Side-chain edits in a minibinder for a single-stranded DNA endonuclease

The target was a single-stranded DNA endonuclease from Alphaproteobacteria, or possibly one domain of it. Its binding site combined strands, neighboring loops and some helical surface, and was largely hydrophobic with scattered acidic side chains.

Target sequence: MDLILPEQASRLRTQFEDESVDQPPLVKLFCPWGAGTWLLSGLTEDDALGLGLCDLGLGFPELGYVSLDELRRIKGPFGLTIERDLSFEALTTLTVYAEAARMAEGVVEDRASLEAAFARLERRAKEDRRVLKARML

Starting binder, 78 residues: GPEEQEEFAEELEEFLHQLVDIYFDQNRLYFHKEADKGENAEELKAEIDADLEIRKKIFEEAVVEFIKALREAFAAAN

Here is the predicted structure of the unmutated complex.
Amino acid sequence: MDLILPEQASRLRTQFEDESVDQPPLVKLFCPWGAGTWLLSGLTEDDALGLGLCDLGLGFPELGYVSLDELRRIKGPFGLTIERDLSFEALTTLTVYAEAARMAEGVVEDRASLEAAFARLERRAKEDRRVLKARML
Amino acid sequence: GPEEQEEFAEELEEFLHQLVDIYFDQNRLYFHKEADKGENAEELKAEIDADLEIRKKIFEEAVVEFIKALREAFAAAN
């Protein structure tokens, strides 16, 4: 199975170039044995590294980079390999997914978890503006 | 059975260690290349390496604990 289609790779490279935008993930990769999930929002120009939310199944989801060639070569239990989720469509941006994953200690995709994460990010942003305004006085 | 359970645990443990190594090696290489594009590259690389070393040890310990819990669950089921 191709981990990333050519059209997806083009969109990922375009998103990677625009650092001013909190990009949505476009591709979900997963371990069929349940010990890893990657939500990719970017791809380096040489197509070597995916950028996104990386959850190795160990309780520490993080934004980071992953080698696509290494993922293609890994074999899991029973000869299974890492796969692309064919039905994945992002509900929100990568930052919201990352916040939700930090709260849950793993990637979550349900609307309630994402809404809670979004609300938490909005409260933090409002508090940061309040503190900055107070310091200006 | 027990033999299949242990074979699965060994294969998963090996896979998780490979994933952790790949994840940290590639991030180190990428951030070093990005640091070389700017000023103070050597200082930034040192900060990157220190952070990655700490985080990698945490991930390695998590692999040990995850596999230990899996083996205990298998033993309880037998």

All structures were computer models, and the effects on binding were predicted from them, not measured.

The binder's first helix ran from target Pro77 and Phe78, past Trp33 and Trp38, to Tyr65 and Leu49. Its second helix covered target Leu56, Leu58 and Phe60, and both helices reached target Glu62. Each mutant was made from, and compared with, the current lead, initially the starting binder.

The first mutant changed tyrosine 23 to phenylalanine, asparagine 27 to leucine and arginine 55 to methionine. Binder Tyr23 had hydrogen-bonded to target Glu62, Asn27 to the backbone of target Tyr65, and Arg55 had formed a salt bridge with that same glutamate. The calculation strongly disfavored the combination. No reliable binding geometry emerged, plausibly because three polar links were removed at once.

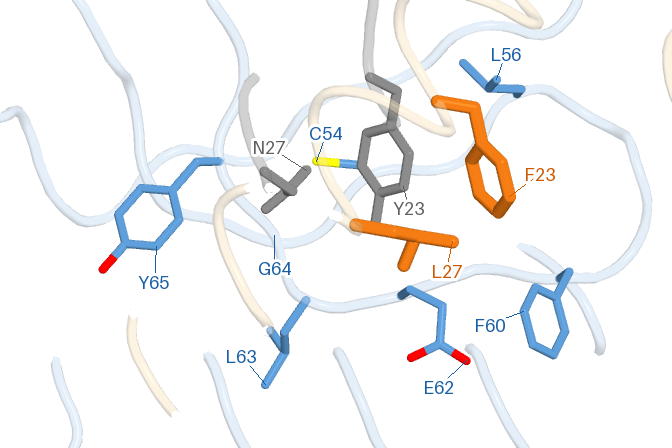
Tyrosine 23 to phenylalanine and asparagine 27 to leucine near target Glu62 and Tyr65, with old side chains gray, new ones orange and target residues blue. The close-ups each come from a single predicted structure, whose polar contacts are dashed; the discussion ignores those that don't recur across predictions.

Changing only arginine 55 to histidine replaced the salt-bridge partner of target Glu62. The modelled interaction got weaker, and the binder could not be placed with confidence. Histidine, shorter and mostly uncharged, was probably a poor partner for the carboxylate.

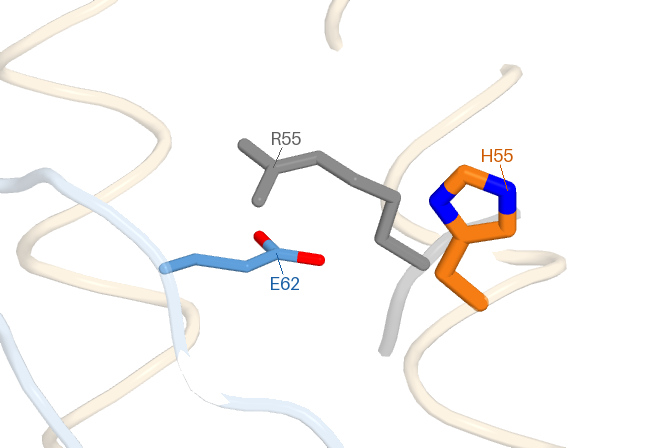
Arginine 55 to histidine beside target Glu62.

The edit of phenylalanine 66 to lysine replaced a ring that had only grazed target Gly57 and Leu58. It was expected to enhance affinity, and this mutant became the current lead. The lysine donated a hydrogen bond to the backbone of target Gly57, apparently suiting this loop better than a loosely held ring. Binder Leu16 also gained contact with target Leu58, while binder Leu19 lost target Ile74.

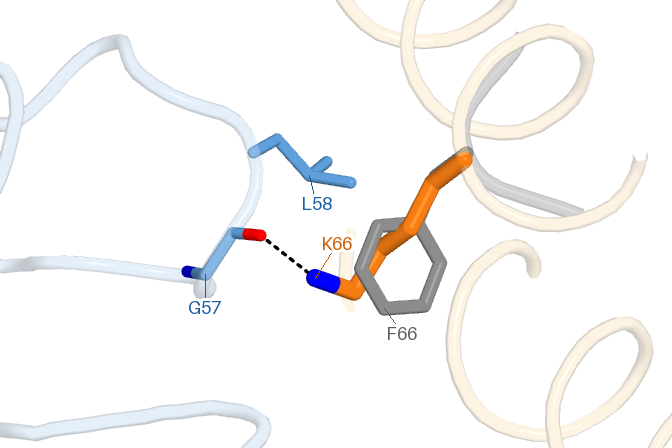
Phenylalanine 66 to lysine beside target Gly57 and Leu58.

Next came glutamate 11 to valine, leucine 19 to tryptophan and phenylalanine 31 to tyrosine. The glutamate had hydrogen-bonded to the backbone of target Phe78, the leucine had touched target Trp38, and the phenylalanine had lacked a consistent partner. The modelled interface deteriorated. All three new residues found contacts, the tryptophan spanning target Trp38, Cys54, Leu56 and Val66. However, the hydrogen bond vanished and binder Phe8 left target Pro77 and Phe78, losses that may have outweighed the added packing.

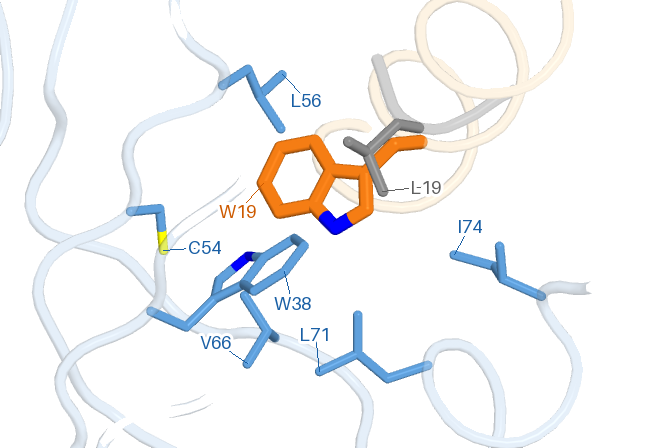
Leucine 19 to tryptophan among target Trp38, Cys54, Leu56 and Val66.

Glutamine 18 to phenylalanine was paired with arginine 55 to glycine. The glutamine had brushed target Ile74, and the arginine had bridged to target Glu62. This mutant was inferior by the score. The new ring settled against target Ile74, but this seemingly could not offset the missing salt bridge and the contacts lost by binder Phe8 and Leu16.

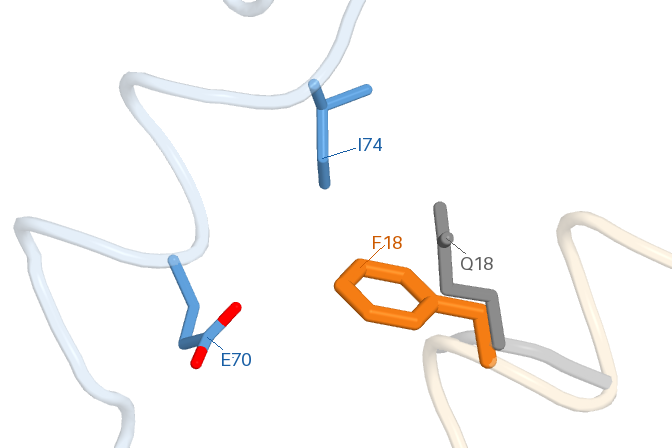
Glutamine 18 to phenylalanine near target Glu70 and Ile74.

Another mutant combined tyrosine 23 to phenylalanine, alanine 62 to glycine and valine 64 to lysine. The tyrosine had bonded to target Glu62, the alanine had rested on target Leu58 and Phe60, and the valine had made no lasting contact. The edits were expected to reduce affinity. The phenylalanine kept target Cys54 and Leu56 but lacked the hydrogen bond, the glycine hardly reached the target, and the lysine found no partner. Losing the hydroxyl, the methyl group or both could have been responsible.

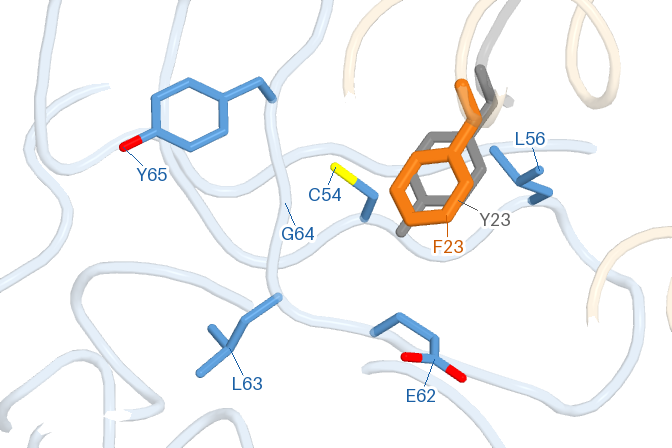
Tyrosine 23 to phenylalanine near target Cys54, Leu56 and Glu62.

Leucine 12 to methionine, phenylalanine 15 to tryptophan and tyrosine 30 to leucine were tried together. The leucine had touched target Pro77, the phenylalanine a patch including target Cys31, Trp33 and Ile74, and the tyrosine target Leu49 and Tyr65. The calculation disfavored this set. Methionine shifted to target Trp33, tryptophan retained only target Cys31 and Trp33, and the new leucine kept the tyrosine's packing but not its hydrogen bond to target Tyr65. Hydrophobic character alone appeared insufficient.

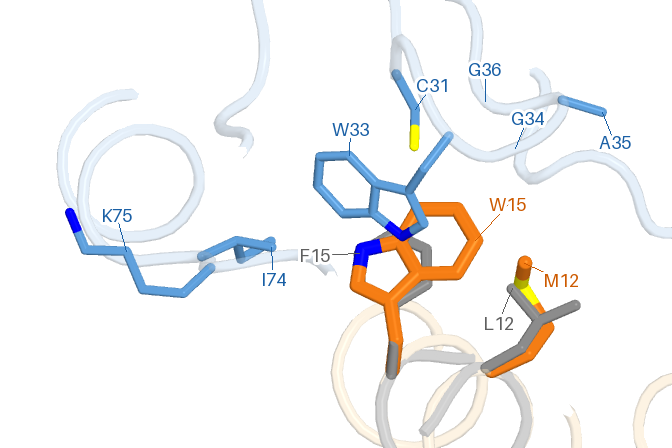
Phenylalanine 15 to tryptophan and leucine 12 to methionine near target Cys31, Trp33 and Ile74.

Phenylalanine 8 to tryptophan came with asparagine 27 to methionine. The phenylalanine had lain on target Pro77 and Phe78, while the asparagine had bonded to the backbone of target Tyr65. The modelled interaction got much weaker. Tryptophan kept both contacts and added target Trp33, whereas methionine only skimmed the strand. The lost backbone bond was the likelier cause, although the edits were not separated.

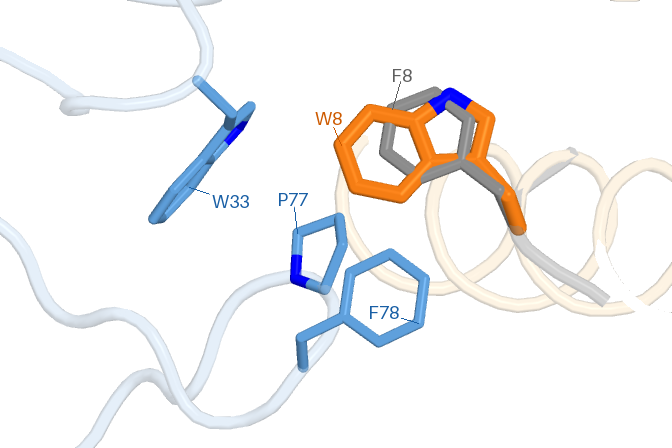
Phenylalanine 8 to tryptophan near target Trp33, Pro77 and Phe78.

The following mutant changed tyrosine 23 to arginine and phenylalanine 31 to tyrosine. Binder Tyr23 had touched target Cys54, Leu56 and Gly64 while bonding to Glu62, and binder Phe31 had no regular contact. The result was far inferior by the score, with no dependable model of the complex. Despite the nearby negative charge, arginine may have been unable to replace the ring's fit.

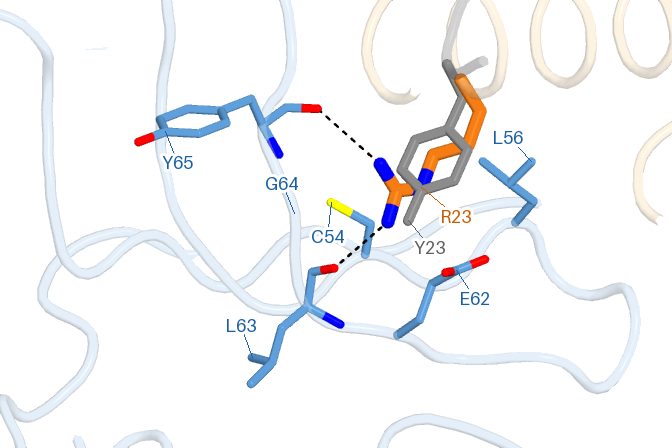
Tyrosine 23 to arginine near target Cys54, Leu56 and Glu62.

Leucine 16 to valine, phenylalanine 31 to tryptophan and phenylalanine 59 to serine followed. Binder Leu16 had touched target Leu58, binder Phe31 had been unengaged, and binder Phe59 had covered target Leu56, Leu58 and Phe60. These edits were expected to reduce affinity sharply. The binder's placement was uncertain, so reduced hydrophobic cover over this loop was only a possible explanation.

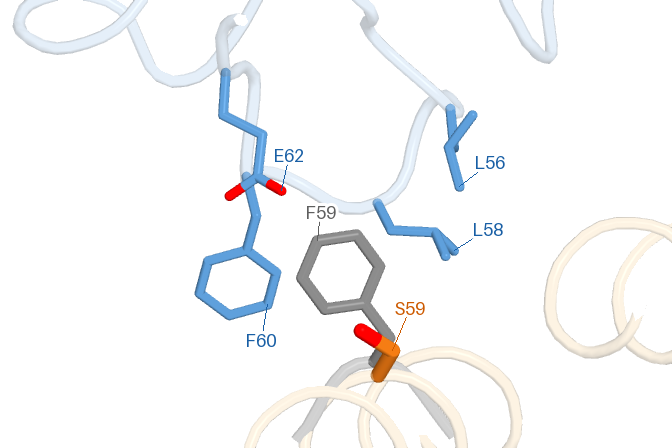
Phenylalanine 59 to serine, laid onto the current lead's pose, near target Leu56, Leu58, Phe60 and Glu62.

Leucine 19 to isoleucine and asparagine 27 to leucine altered the partners of target Trp38 and Tyr65, respectively. The pair was heavily disfavored by the calculation and gave no trustworthy bound arrangement. A leucine side chain could not supply the asparagine's hydrogen bond, though isoleucine's different branching might also have mattered.

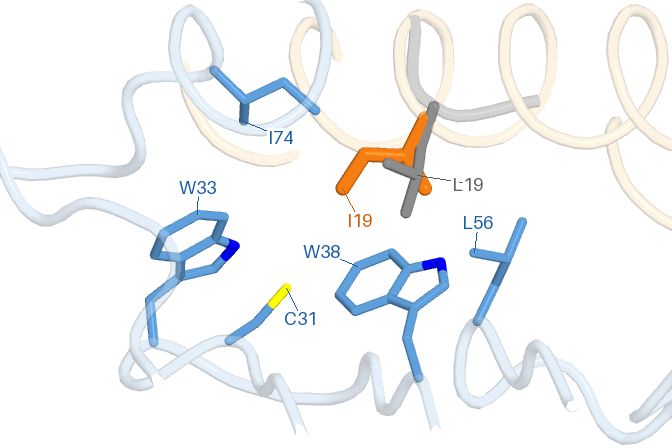
Leucine 19 to isoleucine near target Trp38, Leu56 and Ile74.

Leucine 12 to valine, tyrosine 30 to phenylalanine and arginine 55 to glutamine were then combined. The leucine had met target Pro77, the tyrosine target Leu49 and Tyr65, and the arginine target Glu62. The modelled interface deteriorated greatly. Valine scarcely reached the proline, phenylalanine touched target Tyr65 without a hydrogen bond, and glutamine disengaged. Binder Tyr23 also lost its bond to target Glu62, suggesting that the polar contacts there supported one another.

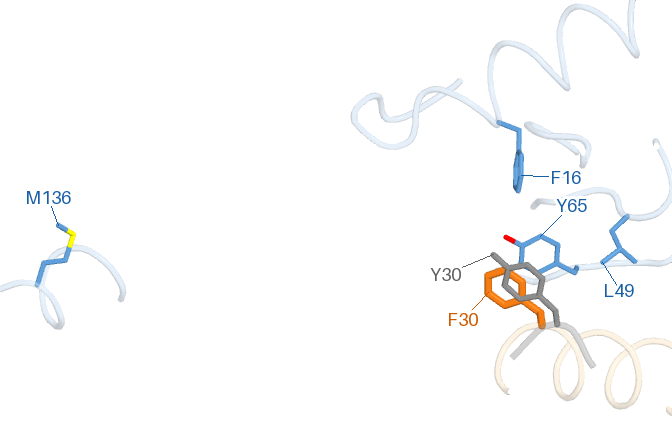
Tyrosine 30 to phenylalanine near target Phe16, Leu49 and Tyr65.

Glutamate 7 to glutamine accompanied glutamine 26 to serine. Binder Glu7 had lacked a stable contact, and binder Gln26 had leaned on target Ser67. The modelled interaction got much stronger, and both edits passed into the current lead. The new serine touched target Val66 and hydrogen-bonded to the backbone of target Ser67. Binder Leu29 gained target Leu49 and binder Lys33 formed a salt bridge with target Asp46, although binder Phe8 lost target Phe78. The smaller residue probably let this end of the helix sit closer. Binder Gln7 remained unengaged, but removing a negative charge could also have contributed.

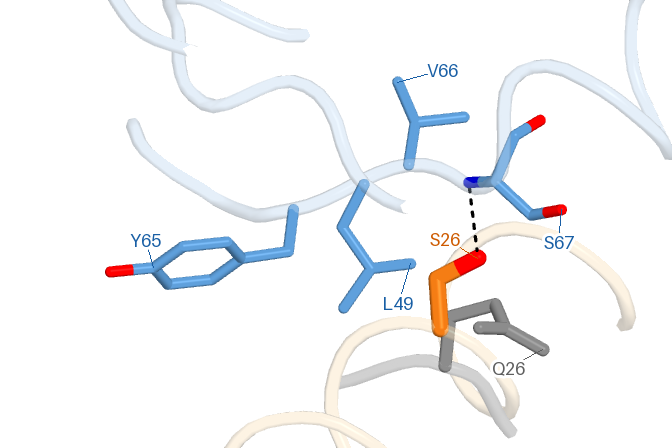
Glutamine 26 to serine near target Leu49, Val66 and Ser67.

Isoleucine 54 to alanine shortened a side chain with no persistent target contact. Predicted affinity was essentially unchanged, and the current lead stayed. The alanine likewise made no contact, consistent with a position outside the interface, though binder Phe15 lost touch with target Ala35.

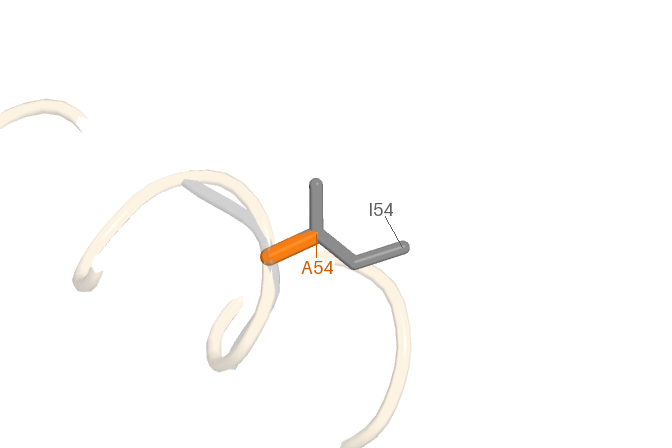
Isoleucine 54 to alanine, with no target residue close enough to be drawn.

Phenylalanine 15 to tyrosine, leucine 19 to tryptophan and asparagine 27 to tryptophan formed the next mutant. The original residues had met the target's Trp33 patch, Trp38 and Tyr65 backbone, respectively. By the score, it was markedly inferior. Binder Trp19 made broad contacts and bonded to the backbone of target Ala35, but the tyrosine kept only target Trp33 and the bond at binder position 27 disappeared. Binder Phe8, Ile58 and Ala62 also lost contacts, suggesting that the extra bulk displaced both helices.

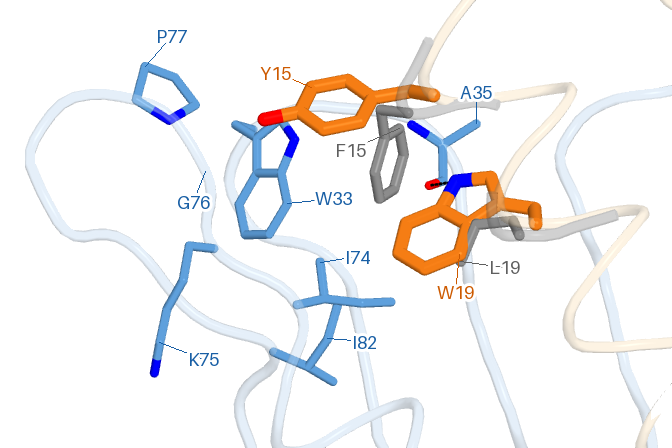
Leucine 19 to tryptophan and phenylalanine 15 to tyrosine near target Trp33, Ala35, Ile74 and Ile82.

Phenylalanine 15 to alanine was combined with isoleucine 54 to alanine and phenylalanine 59 to tyrosine. Binder Phe15 had touched target Cys31, Trp33, Ala35 and Ile74, the isoleucine had been free, and binder Phe59 had covered target Leu56, Leu58 and Phe60. The modelled interface improved, making this mutant the current lead. The tyrosine retained target Leu56 and Phe60 and hydrogen-bonded to both Glu62 and the Phe60 backbone. Binder Ala15 made only glancing contact, while binder Phe8 and Glu11 re-engaged target Phe78. Since the edit at position 54 had been neutral alone, the gain probably came from the new hydroxyl, the room freed at position 15, or both.

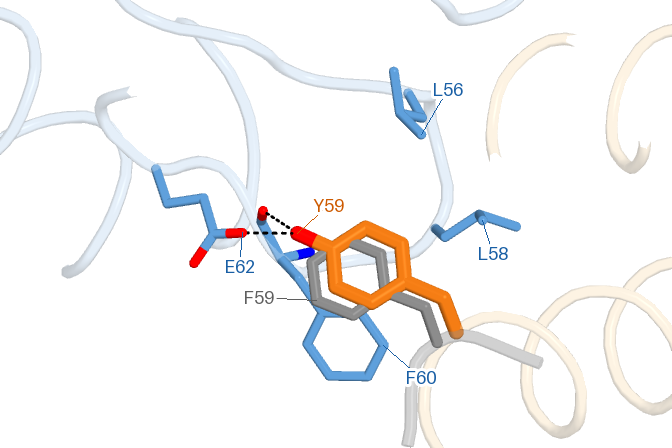
Phenylalanine 59 to tyrosine near target Leu56, Phe60 and Glu62.

Leucine 12 to phenylalanine and leucine 29 to arginine replaced one residue touching target Pro77 and another touching target Asp47 and Leu49. The calculation neither favored nor disfavored the pair, which was not kept. Phenylalanine added target Trp33 and Ala35, but arginine made only marginal contacts and binder Lys33 lost a salt bridge with target Asp47. Either the effects cancelled or both were small.

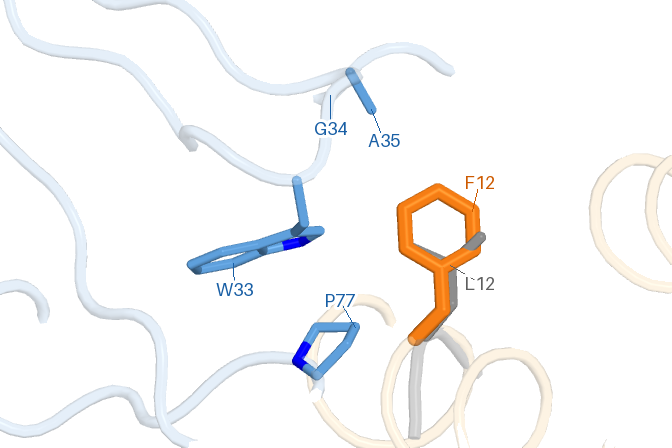
Leucine 12 to phenylalanine in the double mutant, near target Trp33, Ala35 and Pro77.

Leucine 12 to phenylalanine was also made alone, again replacing a neighbor of target Pro77. The modelled interaction stayed about as strong, and the current lead was retained. The same added contacts appeared, suggesting that the extra packing brought little and that the arginine had not been masking a benefit.

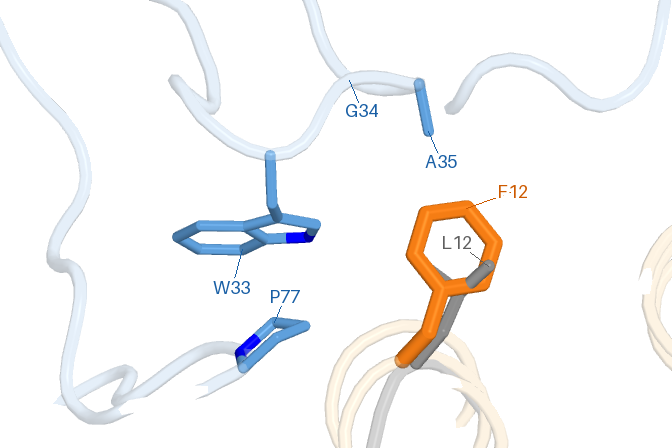
Leucine 12 to phenylalanine alone, near target Trp33, Ala35 and Pro77.

The best design overall carried glutamate 7 to glutamine, phenylalanine 15 to alanine, glutamine 26 to serine, isoleucine 54 to alanine, phenylalanine 59 to tyrosine and phenylalanine 66 to lysine. It was far superior to the start by the score, and its interface was predicted with confidence.

Final sequence: GPEEQEQFAEELEEALHQLVDIYFDSNRLYFHKEADKGENAEELKAEIDADLEARKKIYEEAVVEKIKALREAFAAAN

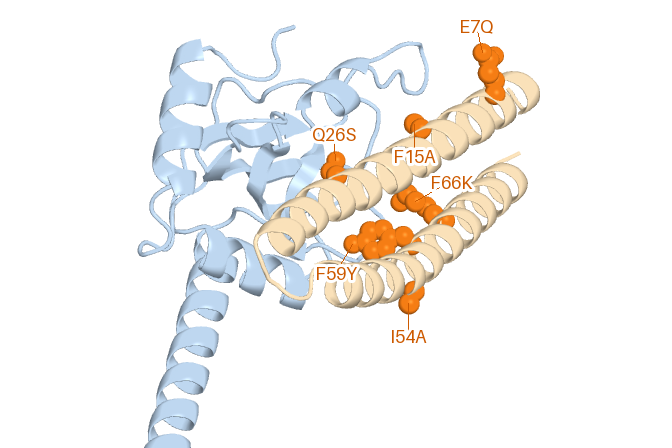
The final complex, with the target pale blue, the binder pale orange and side chains that differ from the start as orange spheres.

The predictions favored well-placed polar links within hydrophobic packing. Binder Tyr23, Arg55 and Tyr59 surrounded target Glu62, while binder Glu11, Ser26, Asn27 and Lys66 bonded to the target backbone at Phe78, Ser67, Tyr65 and Gly57, respectively. Binder Tyr30 bonded to target Tyr65, and binder Lys33 paired with target Asp46 and Asp47. Nonpolar support came chiefly from binder Phe8, Leu12, Leu16, Leu19, Ile22, Leu29, Ile58, Ala62 and Val63. Single edits backed arginine at 55 and lysine at 66, whereas the preferences for small residues at 15 and 26 and for tyrosine at 59 rested on combined edits.

The calculation disfavored every mutant that replaced binder Leu19, Tyr23, Asn27, Tyr30 or Arg55, always strongly when Asn27 was involved, though nearly all carried other edits. Added bulk was merely tolerated at binder position 12, and no mutant introducing tryptophan was favored. Above all, the predictions argued against trading a hydrogen bond or salt bridge for more hydrophobic contact.